# A nanobody against bacterial L-fucose mutarotase

The starting design was a nanobody (VHH) that had no reliably predicted position on its target, a bacterial L-fucose mutarotase. All structures and outcomes described here were computed, and none was checked by experiment.

Target: MQQYALTLDLKDDPQLIVEYEHYHQQVWPEVLAAIRHVGVLEMKIFRTGNRMFMLMETSDDYDPQRAAEYFQSDAKSQQWEKLMDKFQQRIVGAPADVKWVAMDCCFQLSGQ

Starting design: QVQLQESGGGLVQAGGSLRLSCAASEHTRYAKAMGWFRQAPGKEREFVAAITRFRGTTYYADSVKGRFTISRDNAKRTQYLQMSSLKPEDTAVYYCAAIYLSWDNFPITEIIYWGQGTQVTVSS

Backbone model:
């Protein structure tokens, strides 16, 4: 099992934030199916204000390159990504085409 | 904006050494790794070496292991590639790279920003 931690902001607009959360109450079935197909076992998105954190867990054989090829050919996943641009805001200081920024694990209790 | 400026390239005889430098802008603070790639005429750009930003773990292509060493100076936002025992096959344009892991809705993808490149020429 592989683990990824990522962060992203939402535009700091209460109505957009409510709408973003509304879409995540009923994520399109095709998008959910695509996420599971590529080997994502669990995905949680946490929010405080306009700041978000994602924890994602994948199978051991999860291959980011193969997953990217699959999503590029999946029309519903591409439509979902375009829709998310309405709500999402880049992390200050990140490059223009970097959305979710990968985070480093800087402390792990079990490795003490 | 990500800005990467290489220096230190040039002409060297086989068996010689060169040290490449790459000065990076503040925008590289979120990169997972910094690295070097190279491109010989008529060939695809290929990986040479990388160093991770947080732990400083190093990775090398098989063709350069034992001859090249990547290092960094975080205070100067500069990374280095020390090249030794150079061969004519090492002749290429060398690119500094900032490597990001990004999630664009679903997969983790690599996004790589490149410098302008510096020519390294190894003569027989």
């Amino acid at each position: 099992m592989q683990q990824y931690a990522l962060t992203l902001d939402l535009k700091d607009d209460p109505q957009l934030i409510v709408e973003y959360e509304h879409y995540h109450q009923q994520v399109w079935p095709e998008v959910l199916a695509a996420i599971r197909h590529v080997g994502v076992l669990e995905m949680k998105i946490f929010r405080t204000g306009n700041r978000m954190f994602m924890l994602m867990e994948t199978s051991d054989d999860y291959d980011p390159q193969r997953a990217a090829e699959y999503f590029q050919s999946d029309a519903k996943s591409q439509q979902w990504e375009k829709l998310m641009d309405k709500f999402q805001q880049r992390i200050v200081g990140a490059p223009a085409d970097v959305k979710w920024v990968a985070m480093d694990c800087c402390f792990q209790l079990s490795g003490q | 904006q990500v800005q990467l400026q290489e220096s230190g390239g040039g002409l060297v005889q086989a068996g010689g050494s060169l040290r490449l430098s790459c000065a990076a802008s503040e925008h590289t603070r979120y990169a997972k790794a910094m690295g070097w790639f190279r491109q010989a005429p008529g060939k695809e750009r290929e990986f040479v070496a990388a160093i991770t930003r947080f732990r400083g773990t190093t990775y090398y292509a098989d063709s350069v292991k034992g001859r090249f060493t990547i290092s960094r100076d975080n205070a100067k936002r500069t990374q280095y590639l020390q090249m030794s025992s150079l061969k004519p096959e090492d002749t290429a344009v060398y690119y500094c790279a900032a490597i990001y892991l990004s999630w664009d809705n679903f997969p983790i993808t690599e996004i790589i920003y490149w410098g302008q490149g510096t020519q390294v020429t190894v003569s027989s």

Residues are numbered sequentially along each chain, not by an antibody scheme. Every variant was made by mutating the current lead, the best nanobody so far, and was compared with it.

## The CDR1 and CDR3 loops

His27Leu replaced a CDR1 histidine that, like the rest of the starting design, had no assignable contacts. In predicted binding, the variant roughly matched the current lead. Its position remained uncertain, and the mutation was not kept.

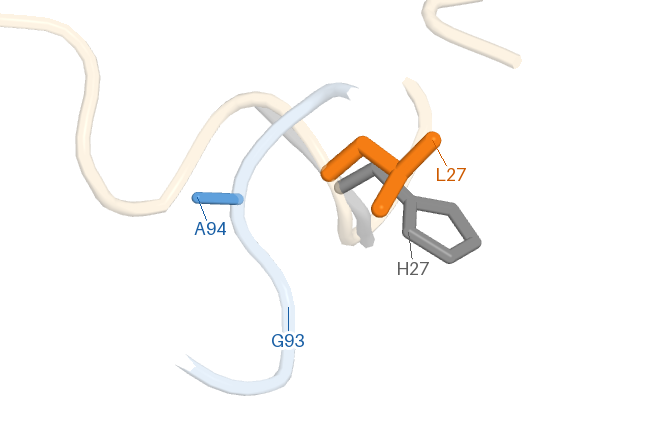
His27Leu near target Gly93 and Ala94, with the old side chain in gray, the new one in orange and target residues in blue. Dashes in these pictures mark polar contacts in a single prediction; some don't hold up in repeat predictions, and the text doesn't count them.

Tyr30Met in CDR1 and Ser102Leu in CDR3 exchanged two hydroxyl-bearing side chains for nonpolar ones. Following these mutations, the target was predicted to be bound worse than by the current lead. No dependable structure explained why, and both were dropped.

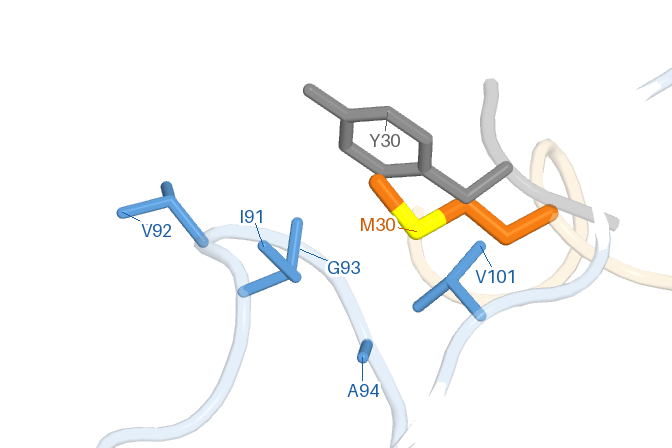
Tyr30Met beside target Ile91, Val92, Gly93, Ala94 and Val101.

Leu101Phe and Ile108Phe put aromatic rings at two aliphatic positions in CDR3. With this pair, the modelled complex stayed about as strong as before. The nanobody still had no settled position, and neither mutation was retained.

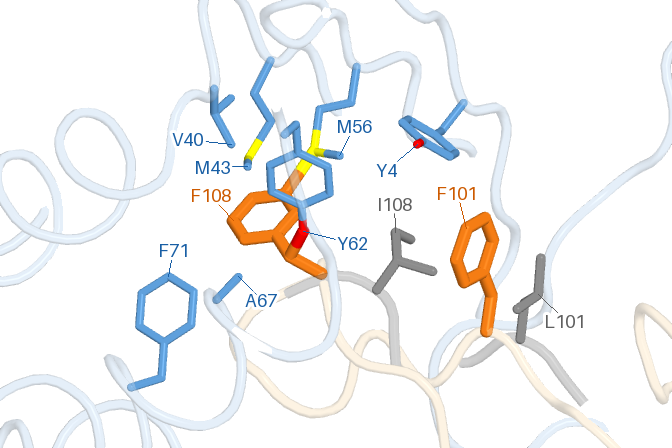
Leu101Phe and Ile108Phe with target residues including Tyr4, Met56, Tyr62 and Phe71.

Tyr100Leu and Tyr113Lys removed two aromatic rings from CDR3 and added a positive charge. Together they weakened predicted binding. Without trustworthy contacts, the loss could not be traced to either, and the starting design remained the current lead.

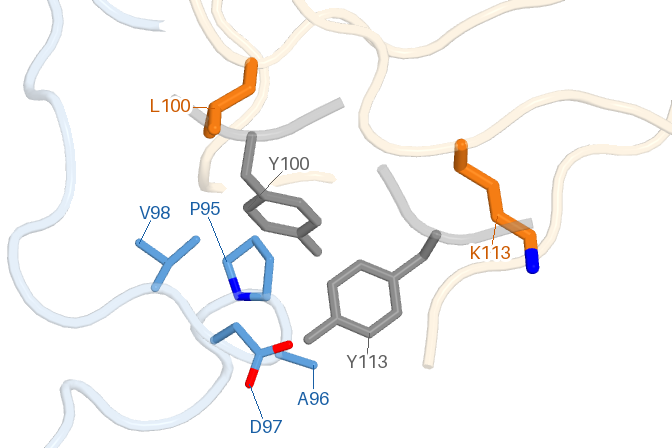
Tyr100Leu and Tyr113Lys beside target Pro95, Ala96, Asp97 and Val98.

Lys32Ser shortened a charged CDR1 residue, and Phe106Gly removed a CDR3 side chain; neither original residue had an established partner. The variant outperformed the current lead in predicted binding and replaced it. The nanobody now took a definite position, with Ser32 grazing target Ala102 and Gly106 grazing target Phe71. Contacts so slight suggested that the gain came from shedding bulk or charge, or from glycine's backbone freedom, though the two mutations were not separated.

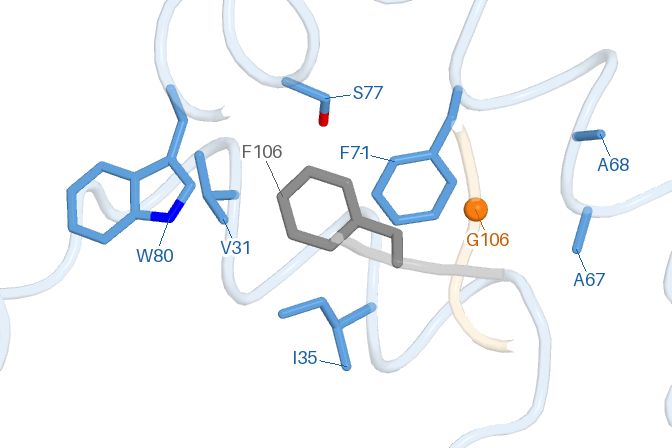
Phe106Gly among target residues including Val31, Ile35, Phe71 and Trp80.

His27Leu was then tried in this new background, where the histidine lightly brushed target Gly93 and Pro95. After the mutation, the target was expected to be bound about as well as by the current lead. Leucine rested against target Gly93, which probably offered too little surface to matter. Histidine stayed.

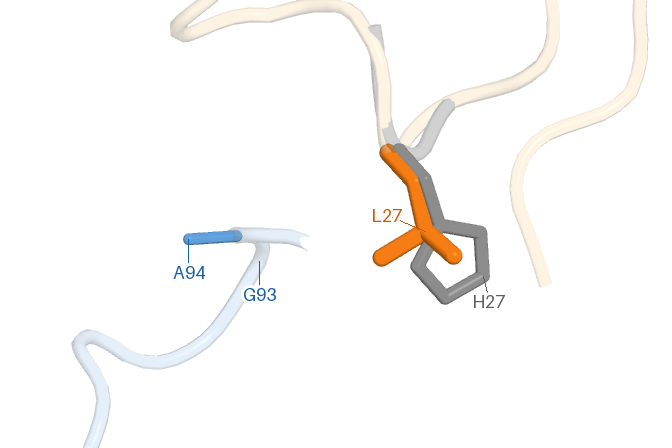
His27Leu next to target Gly93 and Ala94.

## The target surface around Ala67 and Phe71

Pro107Ala changed a CDR3 proline that lay against target Val38, Val40, Met56, Tyr62, Ala67 and Phe71. Owing to this mutation, the modelled complex strengthened, and the variant became the current lead. Ala107 covered a smaller patch, target Ala67 and Ala68, but its neighbours gained. Binder Ser102 formed a hydrogen bond to the backbone of target Lys99, while binder Trp103 reached target Leu6 and made a backbone-to-backbone hydrogen bond with target Trp100. Removing the rigid proline ring probably let the whole loop settle better.

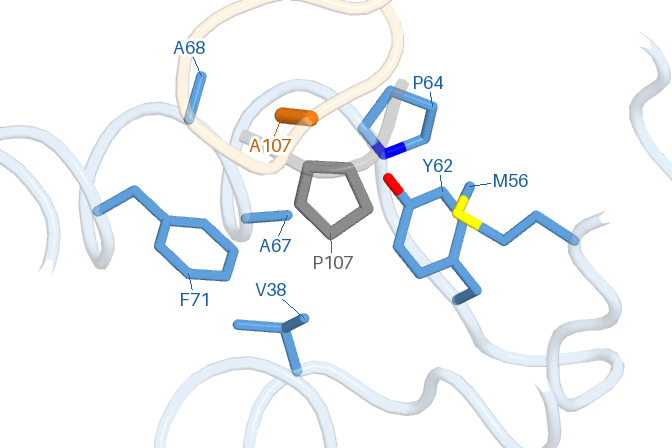
Pro107Ala with target residues including Val38, Tyr62, Ala67, Ala68 and Phe71.

## The target loop from Ile91 to Cys106

Tyr30Gly removed a CDR1 ring that nestled among target Ile91, Gly93, Ala94 and Val101. The mutation greatly weakened predicted binding and was discarded. The nanobody could no longer be placed reliably, suggesting that the tyrosine anchored it to this largely nonpolar stretch. Glycine may also have loosened CDR1.

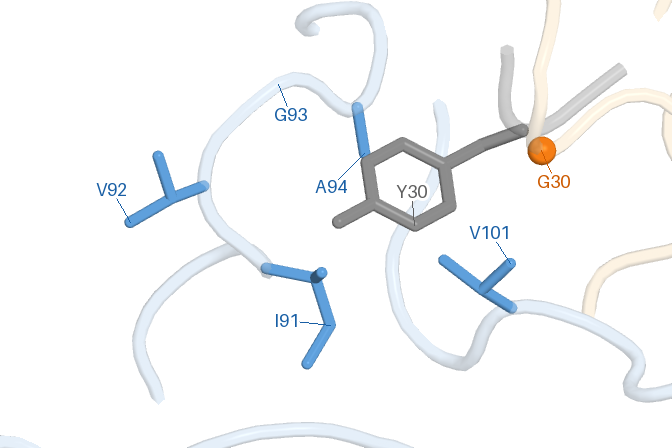
Tyr30Gly beside target Ile91, Val92, Gly93, Ala94 and Val101.

Arg53Trp replaced a CDR2 arginine that formed a salt bridge with target Asp104 and a hydrogen bond to the backbone of target Ala102. The variant about equalled the current lead in computed binding and was not adopted. Tryptophan found no lasting contact, so the arginine's bonds probably brought little net gain, as is common where water competes for polar groups.

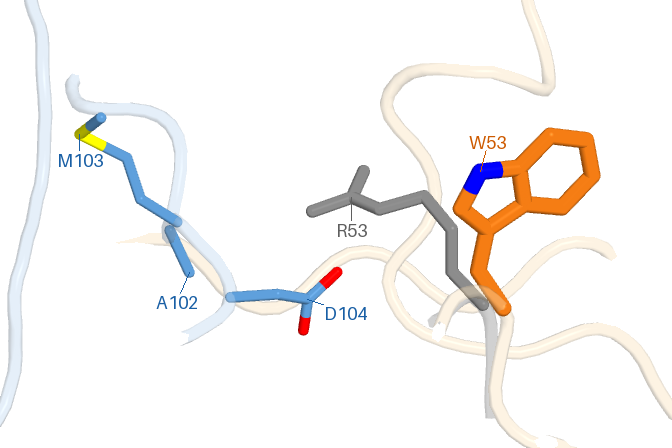
Arg53Trp near target Ala102, Met103 and Asp104.

## The CDR3 tip and the flanking contacts

Asn105Leu and Gly106Phe came together. Binder Asn105 had hydrogen-bonded to target Gln78 and leaned on Glu81, while binder Gly106 only skimmed target Tyr62, Phe71 and Glu81. With both mutations, the complex kept about the same predicted strength. Leu105 met target Phe71 and Glu81, and Phe106 met target Ala34, Ile35, Phe71 and Ser77. The new packing may have been offset by the lost hydrogen bond and by binder Ile108 leaving target Leu6. Neither mutation was kept, although phenylalanine at binder position 106 was evidently tolerable in this setting.

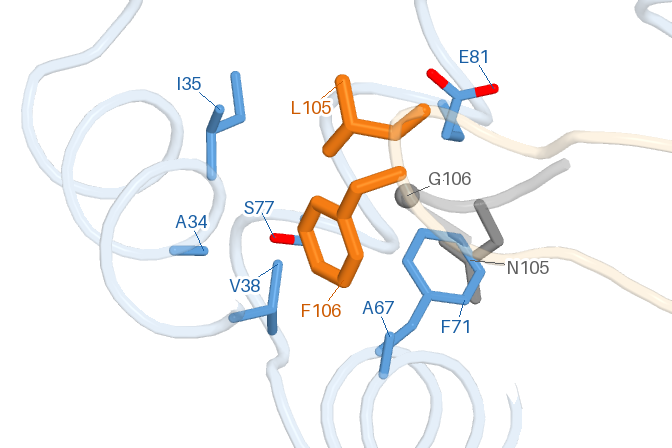
Asn105Leu and Gly106Phe with target residues including Ala34, Ile35, Phe71, Ser77 and Glu81.

Phe54Ile altered a CDR2 residue lying on target Asp104 and Cys106, and Tyr113Phe altered a CDR3 residue that contacted target Pro95 and Asp97, hydrogen-bonding to the latter. The pair left predicted binding essentially unchanged and was not carried forward. Ile54 retained only target Asp104, Phe113 retained only target Pro95, and binder Asn105 slipped off target Glu81. The lost contacts therefore appeared dispensable.

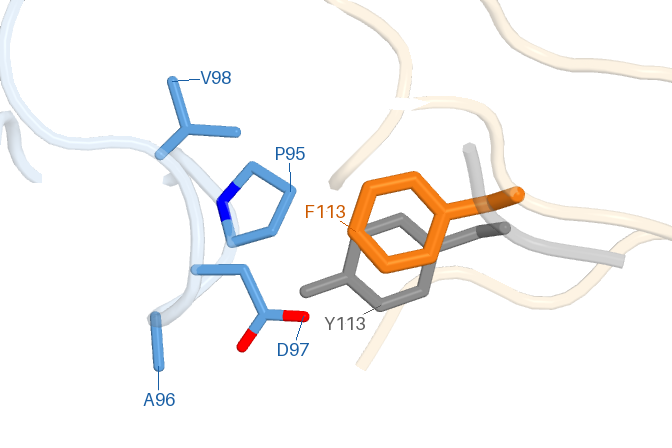
Tyr113Phe beside target Pro95, Ala96, Asp97 and Val98.

Phe54Leu replaced the same ring over target Asp104 and Cys106, while Asn105Thr replaced the amide beside target Gln78 and Glu81. These mutations sharply weakened predicted binding and were rejected. No reliable arrangement remained to explain the loss. Earlier variants had tolerated Ile54 and Leu105, so simply losing the ring or the amide seemed an insufficient reason. Threonine's branching near the backbone might have distorted CDR3, but its effect was not isolated.

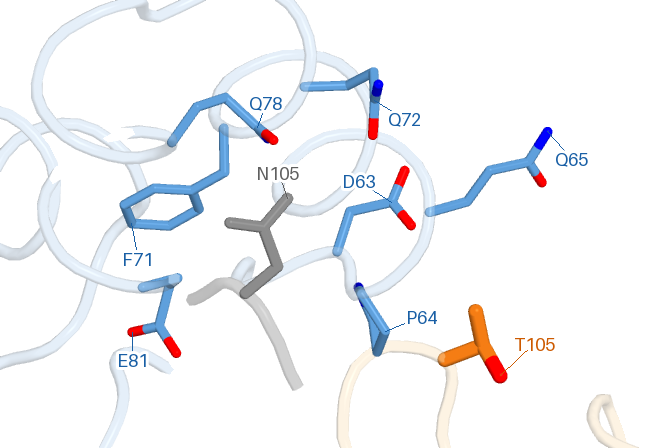
Asn105Thr, with the variant laid onto the earlier design's pose, near target residues including Phe71, Gln78 and Glu81.

## The target strands and Trp100

Ser102Trp and Trp103Val changed adjacent CDR3 residues. The serine had hydrogen-bonded to the backbone of target Lys99 and Trp100. The binder's tryptophan had pressed against target Leu6, Met43, Met54, Met56 and Trp100, sharing a backbone hydrogen bond with the last. The variant fell far below the current lead in predicted binding and was set aside. Its placement became uncertain, perhaps because a large ring could not fit in serine's place, or because valine was too short for the hydrophobic patch.

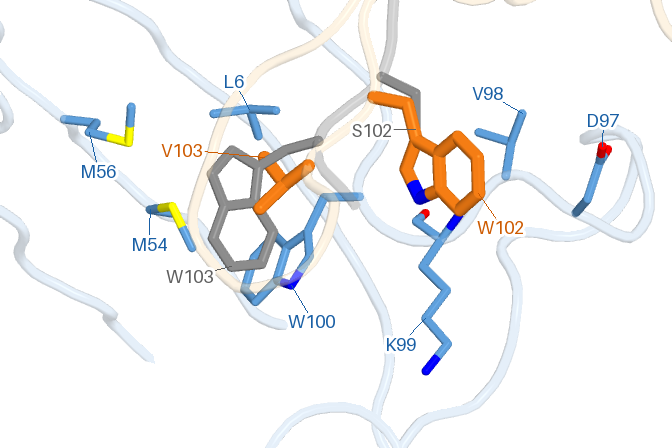
Ser102Trp and Trp103Val with target residues including Leu6, Met54, Met56, Lys99 and Trp100.

Trp103Leu changed only the tryptophan on that methionine-rich patch. Following this mutation, the target was predicted to be bound better than by the current lead, and the variant took over. Leu103 kept target Met54, Met56 and Trp100 as partners, though without the backbone bond. Binder Asn105 and Ala107 both gained contact with target Phe71, and the backbone of binder Gly106 hydrogen-bonded to target Tyr62. Meanwhile, binder Ser102 lost its bond to target Lys99, and binder Asn105 its bond to target Gln78. The smaller hydrophobic side chain probably allowed the loop to sit more snugly against the target helix.

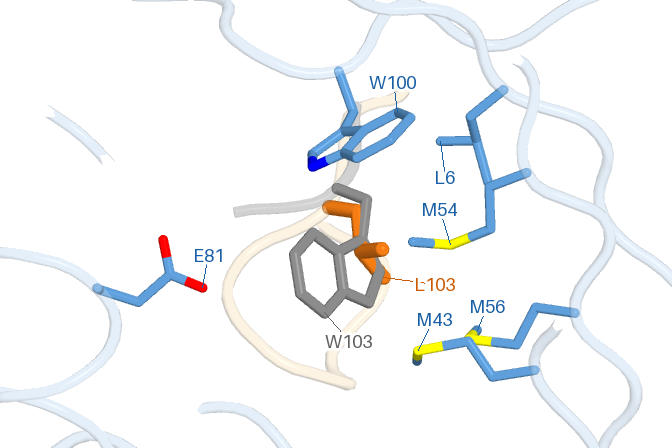
Trp103Leu among target Leu6, Met43, Met54, Met56, Glu81 and Trp100.

## The rim of the interface

Tyr100Phe removed the hydroxyl from a binder ring resting on target Pro95 and Val98, and Thr109Ile changed a residue with no consistent partner. Owing to the pair, the modelled complex strengthened, and both mutations were carried forward. Phe100 kept the same partners, Ile109 just reached target Ala68, and binder Ile108 lost contact with target Pro64. These contacts did not explain the gain; easier burial of nonpolar groups at either position was one possibility.

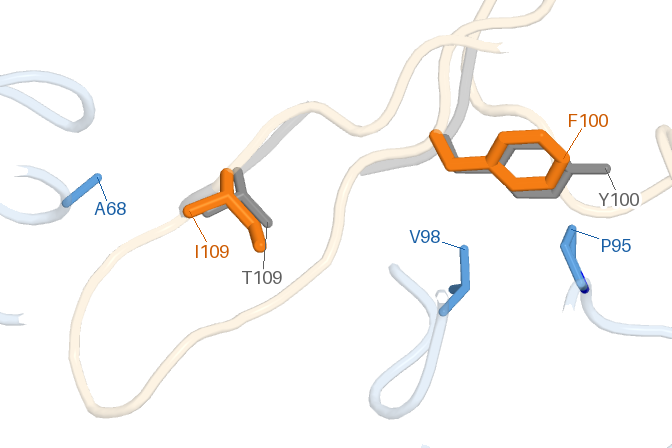
Tyr100Phe and Thr109Ile with target Ala68, Pro95 and Val98.

Ser32Tyr enlarged the CDR1 serine that grazed target Ala102. The mutation left predicted binding about the same and was not kept. Tyrosine made no persistent contact, and binder Arg53 lost its hydrogen bond to target Ala102, again suggesting that this bond mattered little.

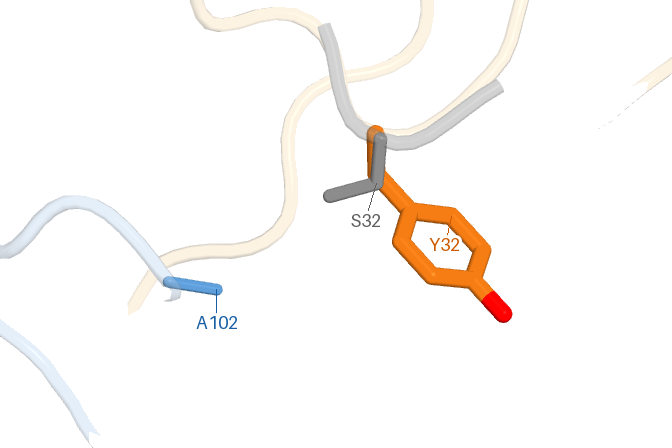
Ser32Tyr near target Ala102.

## The whole interface

The best design carried Lys32Ser, Tyr100Phe, Trp103Leu, Phe106Gly, Pro107Ala and Thr109Ile. Its predicted binding was far better than that of the starting design, although its interface was modelled with only moderate confidence.

Final design: QVQLQESGGGLVQAGGSLRLSCAASEHTRYASAMGWFRQAPGKEREFVAAITRFRGTTYYADSVKGRFTISRDNAKRTQYLQMSSLKPEDTAVYYCAAIFLSLDNGAIIEIIYWGQGTQVTVSS

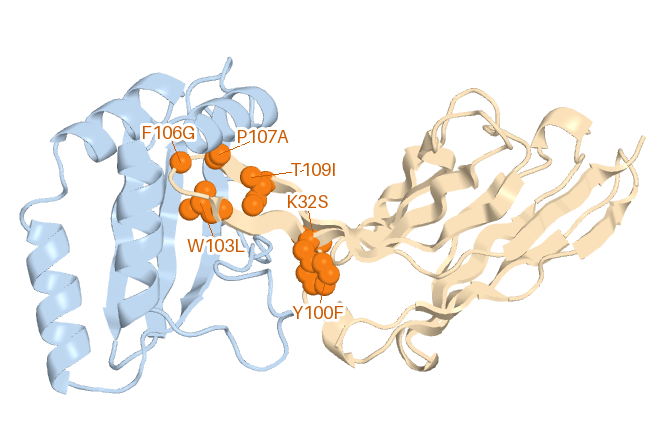
The whole final complex, with the target in pale blue, the binder in pale orange and side chains that differ from the start as orange spheres.

The predictions favored a binder that held the target's long loop while laying CDR3 across the neighbouring hydrophobic surface. On the loop, they favored aromatic rings: binder Tyr30 against target Ile91, Gly93, Ala94 and Val101, and binder Phe100 against target Pro95 and Val98. The backbone of binder Leu101 and the small, polar Ser102 added hydrogen bonds to the backbones of target Ala102 and Trp100, respectively.

On the strands, they favored medium-sized aliphatic residues, with binder Leu103 on target Met54 and Met56, and binder Ile108 on target Tyr4, Leu6 and Met56. Against the helix carrying target Phe71, alanine suited binder position 107 better than proline. Binder positions 27, 53 and 106 appeared more permissive, and added hydrophobic bulk there brought no net gain. The changes to avoid, by these predictions, were removing the ring at binder position 30 and, less certainly because they came only in pairs, a bulky residue at 102, threonine at 105, and the joint loss of the rings at 100 and 113.